The binder covered a sheet of strands on its target, an LpdD-like chaperone-like domain-containing protein from Bacillota. This surface was rich in valine, leucine and isoleucine, with polar and charged residues around them and in the adjoining loops. The binder itself was a 73-residue miniprotein that met the sheet with two helices.

Target sequence: MIKNLFFAAGEGKHRVQLQATLTGEGIIISLFGGEKPHVGAVVLSIPRPSLADPGRLSCTSTVVPRLGHKDDEIAKPLAEELAKASGQPVVVVAGLHVERAQAEDINLLVENSRQAMQQLLNNLKSYLKINANFR

Starting binder sequence: GEEELEEYYQQALKTYRLVLRLAETMYESMLEAGNGNPEVKEFAEEIREAMKIAAERQFQKMLQEALEDLEEQ

The predicted pose of the binder on its target:
Amino acid sequence: MIKNLFFAAGEGKHRVQLQATLTGEGIIISLFGGEKPHVGAVVLSIPRPSLADPGRLSCTSTVVPRLGHKDDEIAKPLAEELAKASGQPVVVVAGLHVERAQAEDINLLVENSRQAMQQLLNNLKSYLKINANFR
Amino acid sequence: GEEELEEYYQQALKTYRLVLRLAETMYESMLEAGNGNPEVKEFAEEIREAMKIAAERQFQKMLQEALEDLEEQ
């Protein structure tokens, strides 16, 4: 059974919304915010056993940039963290845009994206248990 | 060994197929939410295509990694 969770952080034109779709075998993240929604990047992160330390997970990530370099820079670390924490493949679709963005605007989008993801990560095990029980 | 390589290939293929399913799942969900809006459909198609490209590139990476491991043995 597919489960959708919604998180948000920030205000106004810097508000970021994160939708997590839990499928039981993979996680889709929609990360959108700013003034004009669009697809700026897609990041796929696949967890893998670490060759150097078999008791730990690492991951392999692939980035497909569509627009703005900054969307993939924001999305990739979040996708990797979630993939390692969940043990599942993660796809992040990111579209974060502020017109004529200054460095401060970018920093706020980065911080708000991290805060939205942290809300998911804080209770991740519980959310995954709920999704599995819906089978 | 050859058994480890086969298992790795099967896992890579399973992952590839999974991501294709995730792409279709998101596409269908967006179409349903969009209720015939052509801008939503175009947006959903763009996302699905990007996810498929990501899946193909990831699969190729995993195959290349497996070939490099075989050459080192």

Nothing here was measured, and every structure and outcome was a computational prediction. Each candidate made one or more changes to the current lead, meaning the best binder so far, beginning with the starting design.

## Candidate 1: positions 15 and 51

Judged against the current lead, changing threonine 15 to phenylalanine and methionine 51 to tyrosine greatly diminished predicted binding. The binder's Thr15 had rested on target Ile46, and its Met51 on target Val91. Afterward the binder could not be placed reliably. The rings may have been too bulky, but neither could be blamed individually.

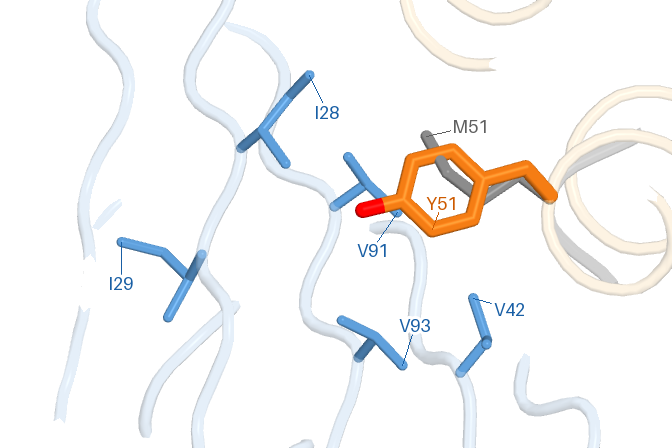
Methionine 51 to tyrosine, with the old side chain gray, the new one orange, and target residues including Ile28, Val91 and Val93 blue. The close-ups each come from a single predicted structure, whose polar contacts are dashed; some don't hold up in repeat predictions, and the text doesn't count them.

## Candidate 2: position 19

Predicted binding after changing valine 19 to methionine was far worse than that of the current lead. Methionine kept valine's contact with target Leu44 and also reached Pro89, but binder Leu22 and Glu46 lost their packing against target Gly26 and Arg66, respectively. The longer chain may have disturbed how the helices sat.

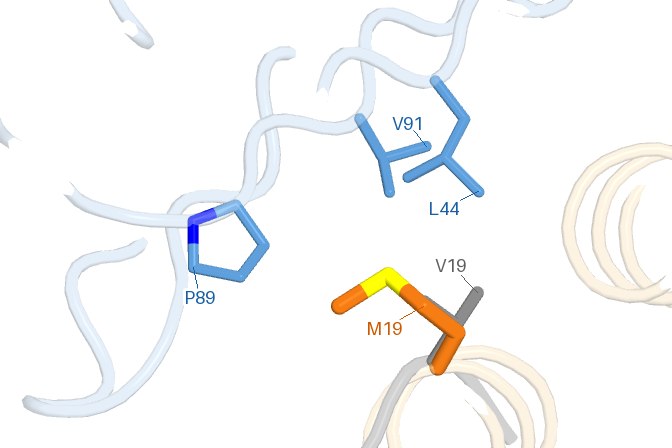
Valine 19 to methionine, with target Leu44, Pro89 and Val91.

## Candidate 3: positions 18, 46 and 50

Changing leucine 18 to phenylalanine, glutamate 46 to methionine and alanine 50 to glycine left predicted affinity sharply diminished. Binder Leu18 had touched target Glu25 and Pro89, Glu46 had formed a salt bridge with target Arg66, and Ala50 had sat on target Val42. No dependable bound arrangement emerged. Methionine cannot form that bridge and glycine tends to destabilize helices, so several causes were plausible.

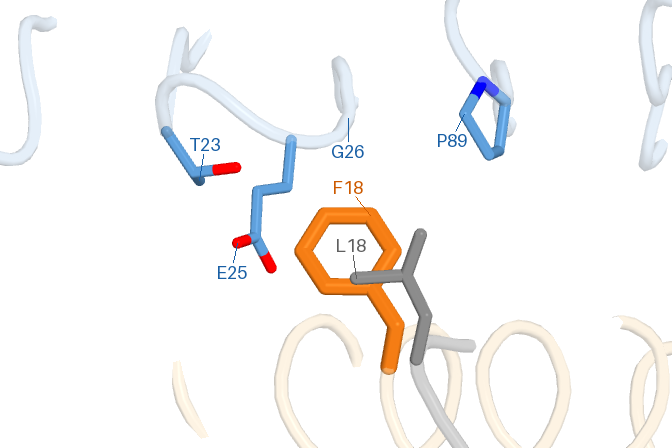
Leucine 18 to phenylalanine, with target Thr23, Glu25, Gly26 and Pro89.

## Candidate 4: positions 21 and 47

Together, arginine 21 to tyrosine and isoleucine 47 to lysine were predicted to be strongly affinity-reducing. Arginine's salt bridge with target Glu25 gave way to a tyrosine that only grazed target Ile2. Lysine kept isoleucine's contacts with target Val39 and Val93 and added a hydrogen bond to Ser30. That bond probably could not repay a lost salt bridge and a charge placed among valines.

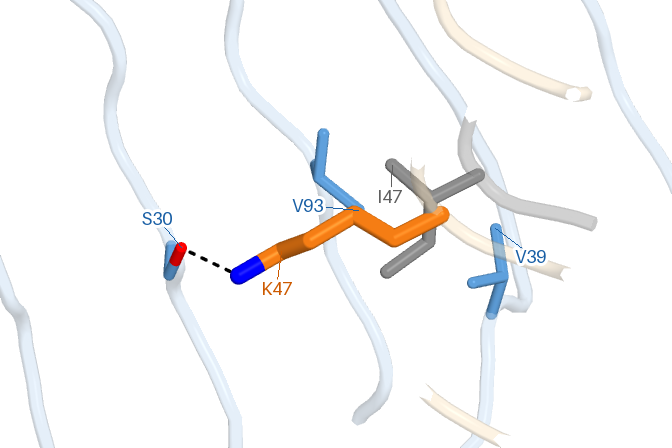
Isoleucine 47 to lysine, with target Ser30, Val39 and Val93.

## Candidate 5: positions 43 and 69

With phenylalanine 43 to methionine and aspartate 69 to glutamate, the modelled complex was tighter than the current lead's. Methionine stayed on target His38 and Val39 while trading Phe32 for Pro37. Aspartate had made no lasting contact, whereas glutamate, one carbon longer, formed a salt bridge with target Arg48 and hydrogen bonds to target Ser50 and the Leu51 backbone. The extra reach was an appealing explanation, though it was not tested alone. Both changes were carried forward.

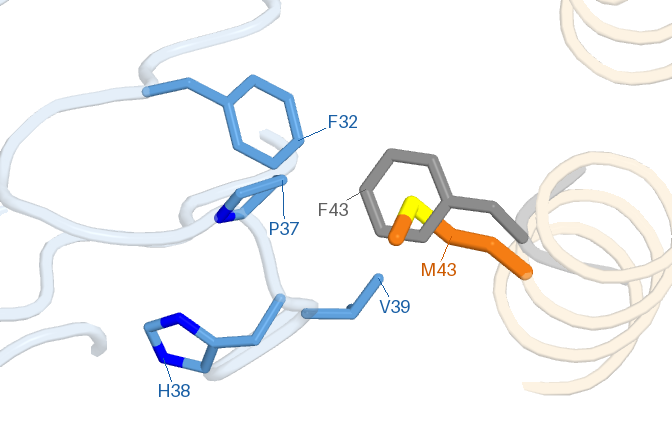
Phenylalanine 43 to methionine, with target Phe32, Pro37, His38 and Val39.

## Candidate 6: position 58

The glutamine 58 to alanine variant was expected to bind more avidly than the current lead. Glutamine had touched target Leu44, Ile46 and Ser61 and hydrogen-bonded to Thr60 and Thr62. Alanine kept only Leu44, but the backbone of binder Ala54 gained a hydrogen bond to target Thr62. The smaller side chain may have let the helix settle closer, and it was kept.

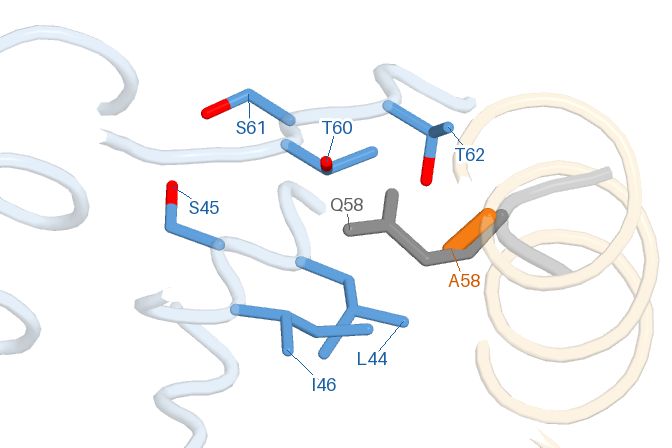
Glutamine 58 to alanine, with target Leu44, Ile46, Thr60 and Thr62.

## Candidate 7: position 18

Compared with the current lead, leucine 18 to methionine weakened predicted binding. Both side chains lay against target Glu25 and Pro89, but binder Thr15 lost target Pro89 and binder Ala58 lost target Leu44. Leucine's branched shape may have supported the surrounding fit better than a flexible chain did.

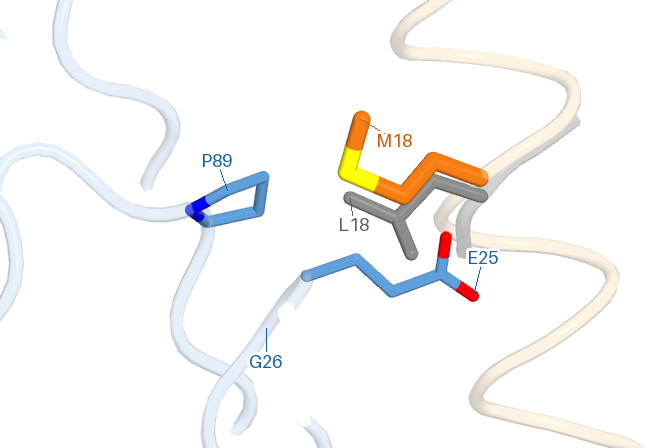
Leucine 18 to methionine, with target Glu25, Gly26 and Pro89.

## Candidate 8: positions 22 and 50

Computed binding after changing leucine 22 to tyrosine and alanine 50 to glycine was worse than the current lead's. Tyrosine retained leucine's contacts with target Thr23 and Ile28 but lost Gly26. Glycine scarcely reached target Val42 and Val64, where alanine had rested. Added bulk at one site, a gap at the other, or both could have been responsible.

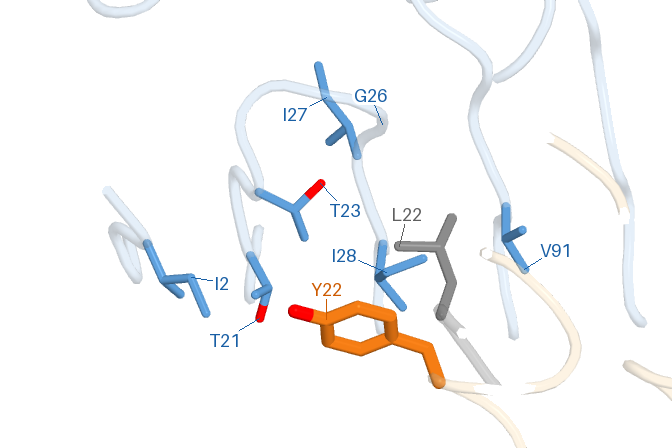
Leucine 22 to tyrosine, with target Thr23, Gly26 and Ile28.

## Candidate 9: positions 22, 43 and 61

After leucine 22 to histidine, methionine 43 to tryptophan and lysine 61 to asparagine, predicted affinity stood far below the current lead's. Histidine held target Ile28 but gave up Thr23 and Gly26. Asparagine lost lysine's contact with target Thr60 and its hydrogen bond to the Ser61 backbone, merely brushing Thr62. Tryptophan spread from target Val39 onto Phe32, Pro37 and His38, but wider coverage did not rescue the combination.

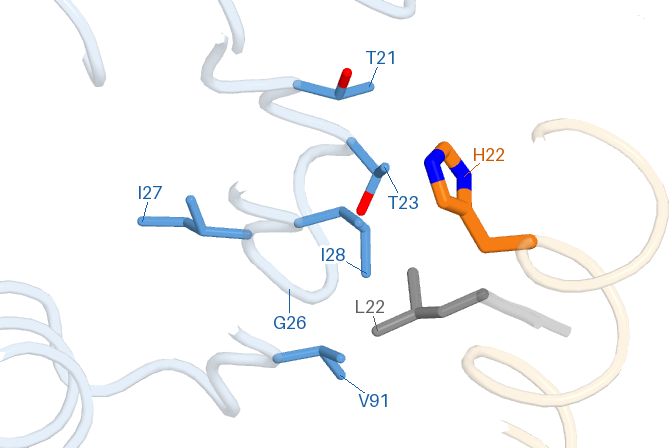
Leucine 22 to histidine, with target Thr23, Gly26 and Ile28.

## Candidate 10: positions 58 and 70

The pairing of alanine 58 to glutamine with leucine 70 to isoleucine was computed to be affinity-reducing. Glutamine recovered hydrogen bonds to target Thr60 and Thr62, while the binder's Ala54 backbone lost its own to Thr62. Isoleucine also dropped leucine's contact with target Leu51. The result agreed with candidate 6, although either change could have contributed.

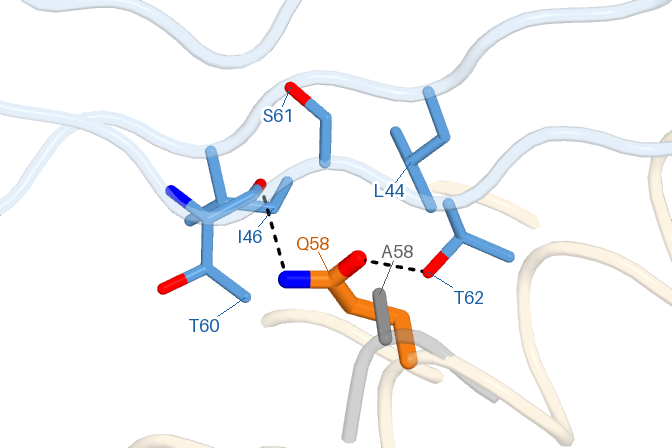
Alanine 58 to glutamine, with target Leu44, Ile46, Thr60 and Thr62.

## Candidate 11: position 47

The isoleucine 47 to leucine variant was predicted to form a looser complex than the current lead. Both isomers touched target Val39 and Val93, and the only loss was between binder Met26 and target Val93. The position of the side chain's branch may have mattered, but the contacts explained little.

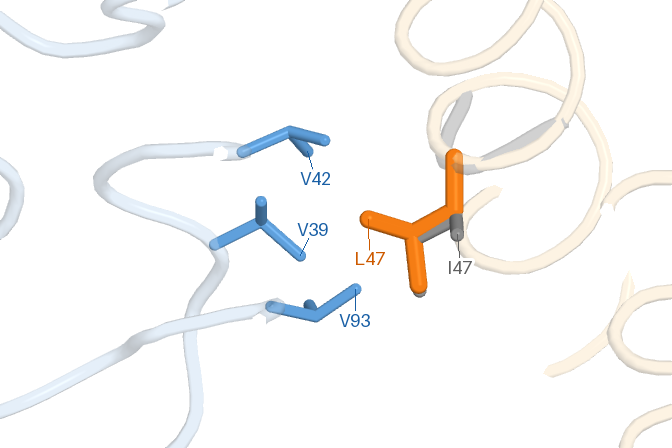
Isoleucine 47 to leucine, with target Val39, Val42 and Val93.

## Candidate 12: positions 18 and 62

The variant with leucine 18 to tyrosine and methionine 62 to glutamate was expected to bind far less avidly than the current lead. Tyrosine hydrogen-bonded to target Thr23 but left Pro89, and binder Arg21 lost its salt bridge with target Glu25. Glutamate kept methionine's contacts with target Ile46 and Thr60, placing a possibly costly charge against the nonpolar isoleucine.

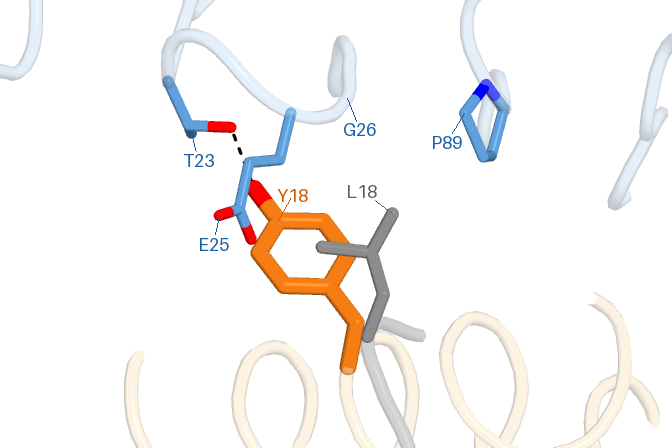
Leucine 18 to tyrosine, with target Thr23, Glu25, Gly26 and Pro89.

## Candidate 13: positions 25 and 50

Judged against the current lead, threonine 25 to isoleucine with alanine 50 to leucine improved predicted binding. Threonine had hardly reached target Ile2, whereas isoleucine nestled against both Ile2 and Ile28. Leucine kept alanine's contact with target Val42, though not Val64. Larger hydrophobic side chains probably covered these nonpolar patches better. Both changes joined the lead, their separate contributions unknown.

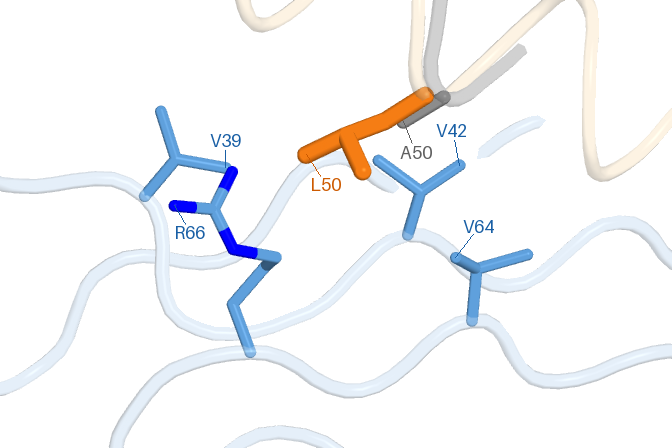
Alanine 50 to leucine, with target Val39, Val42, Val64 and Arg66.

## Candidate 14: positions 15, 22 and 58

Predicted binding after threonine 15 to isoleucine, leucine 22 to methionine and alanine 58 to glutamine was on par with the current lead's. Isoleucine kept target Ile46 but lost Pro89, and methionine kept target Gly26 and Ile28 but lost Thr23. Glutamine added contact with target Ile46 and a hydrogen bond to Thr62. Gains and losses may have cancelled, and none of the changes was kept.

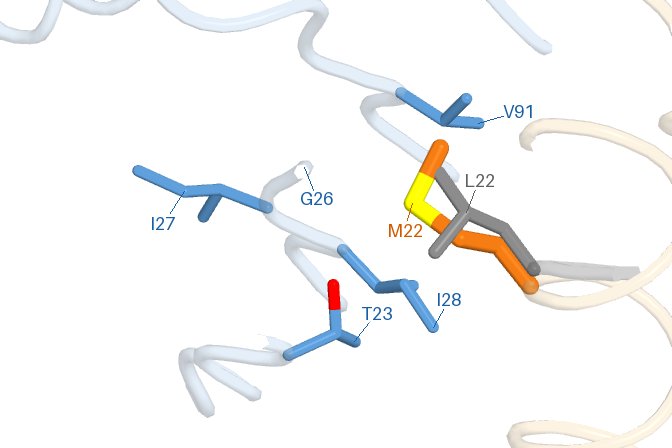
Leucine 22 to methionine, with target Thr23, Gly26 and Ile28.

## Candidate 15: positions 8, 17 and 26

With tyrosine 8 to arginine, arginine 17 to glutamate and methionine 26 to lysine, predicted affinity improved over the current lead. Lysine preserved methionine's packing against target Ile28 and added a hydrogen bond to Ser30, suiting its nonpolar stem and polar tip. Binder position 17 had no steady contact before or after. Position 8, previously disengaged, now put a positive charge near target Arg48, which would normally repel it. Lysine offered the clearest rationale but was not tested alone, and all three changes went forward.

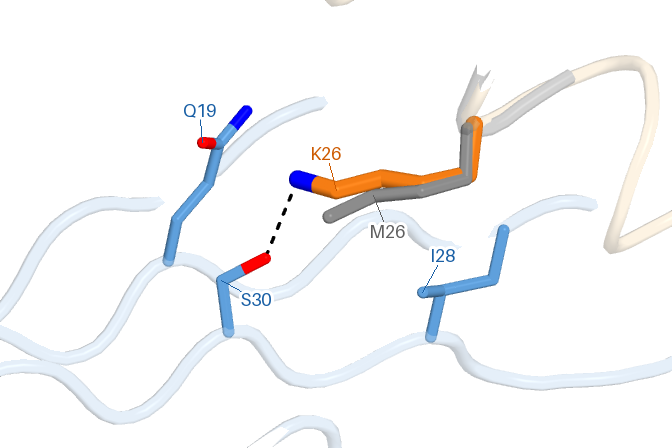
Methionine 26 to lysine, with target Gln19, Ile28 and Ser30.

## Candidate 16: positions 18 and 61

Leucine 18 to phenylalanine with lysine 61 to methionine was predicted to be strongly affinity-reducing. The ring added target Gly26 to leucine's contacts, but binder Leu22 lost that same residue and binder Arg21 lost its salt bridge with target Glu25. Methionine lay along target Thr60, Ser61 and Thr62 without lysine's hydrogen bond. The added packing apparently could not replace what was lost.

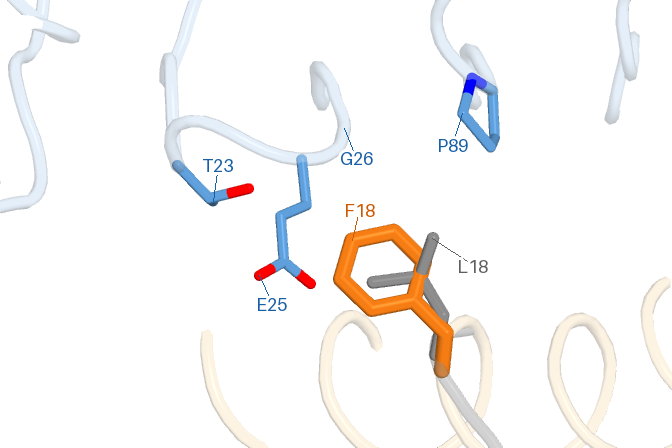
Leucine 18 to phenylalanine, with target Thr23, Glu25, Gly26 and Pro89.

## Candidate 17: positions 18 and 57

With leucine 18 to phenylalanine and arginine 57 to glutamine, the modelled complex was less tight than the current lead's. Glutamine touched target Thr62 as arginine had. Phenylalanine again reached target Gly26, while binder Leu22 lost that contact and binder Arg21 its salt bridge. The repetition suggested that a ring here crowded its own neighbors.

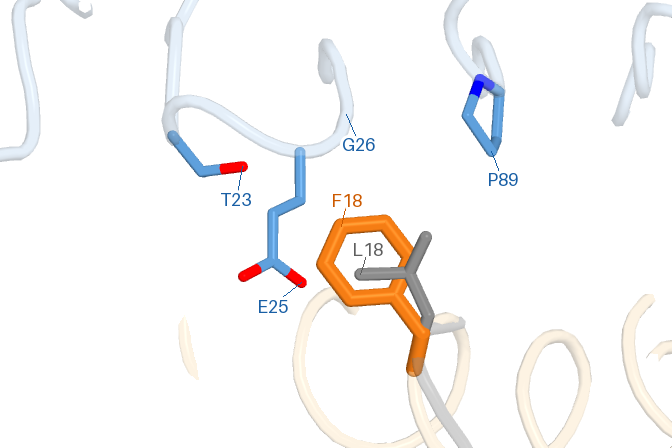
Leucine 18 to phenylalanine, beside target Thr23, Glu25, Gly26 and Pro89.

## Candidate 18: position 22

The leucine 22 to glutamine variant was expected to bind about as well as the current lead. Glutamine still lay against target Gly26 and Ile28, and it hydrogen-bonded to Thr23 and the Gly26 backbone. Those bonds may have offset the cost of burying a polar group. The change was not carried forward.

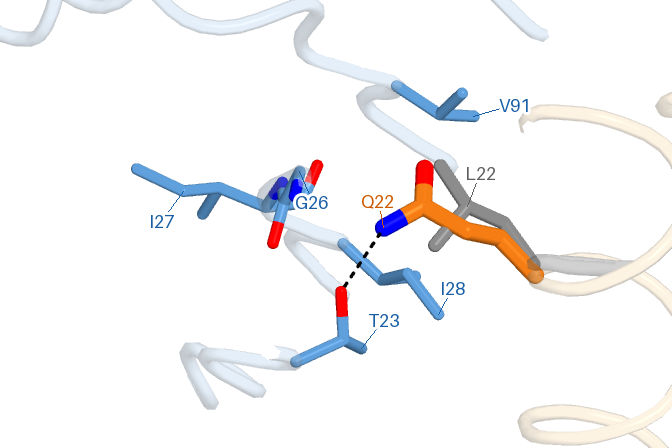
Leucine 22 to glutamine, with target Thr23, Gly26 and Ile28.

## The final design and what the target favored

The best design was candidate 15, which also carried the changes from candidates 5, 6 and 13. It was predicted to bind far better than the starting design, with a confidently modelled interface.

Final binder sequence: GEEELEERYQQALKTYELVLRLAEIKYESMLEAGNGNPEVKEMAEEIRELMKIAAERAFQKMLQEALEELEEQ

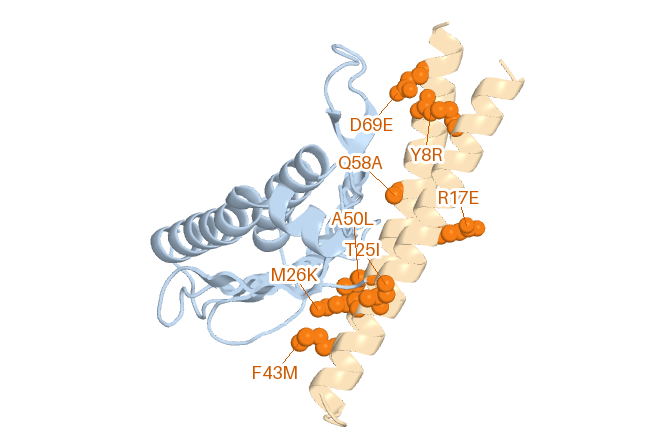
The whole final complex, with the target pale blue, the binder pale orange, and side chains that differ from the start as orange spheres.

The predictions favored a closely fitted, nonaromatic hydrophobic center. Binder Leu18 against target Glu25 and Pro89, Val19 against target Leu44, and Ile47 against target Val39 and Val93 each outperformed a conservative replacement. Small Ala58 beat glutamine over target Leu44 when tested alone. Binder Ile25, Met43 and Leu50 supplied further packing, though each arrived alongside other changes. Position 22 accepted either leucine or a hydrogen-bonding glutamine.

Around that center, the favored designs had long polar side chains with partners in reach. Binder Arg21 paired with target Glu25, Glu46 with target Arg66, and Glu65 and Glu69 with target Arg48. Binder Lys26 and Lys61 hydrogen-bonded to target Ser30 and the Ser61 backbone, respectively.

On the less certain evidence of combined changes, the predictions argued against rings at binder positions 15, 18, 22 and 51, glycine at 50, and charges at 47 or 62. Above all, they favored side chains that fitted the sheet without displacing their neighbors or breaking the surrounding salt bridges.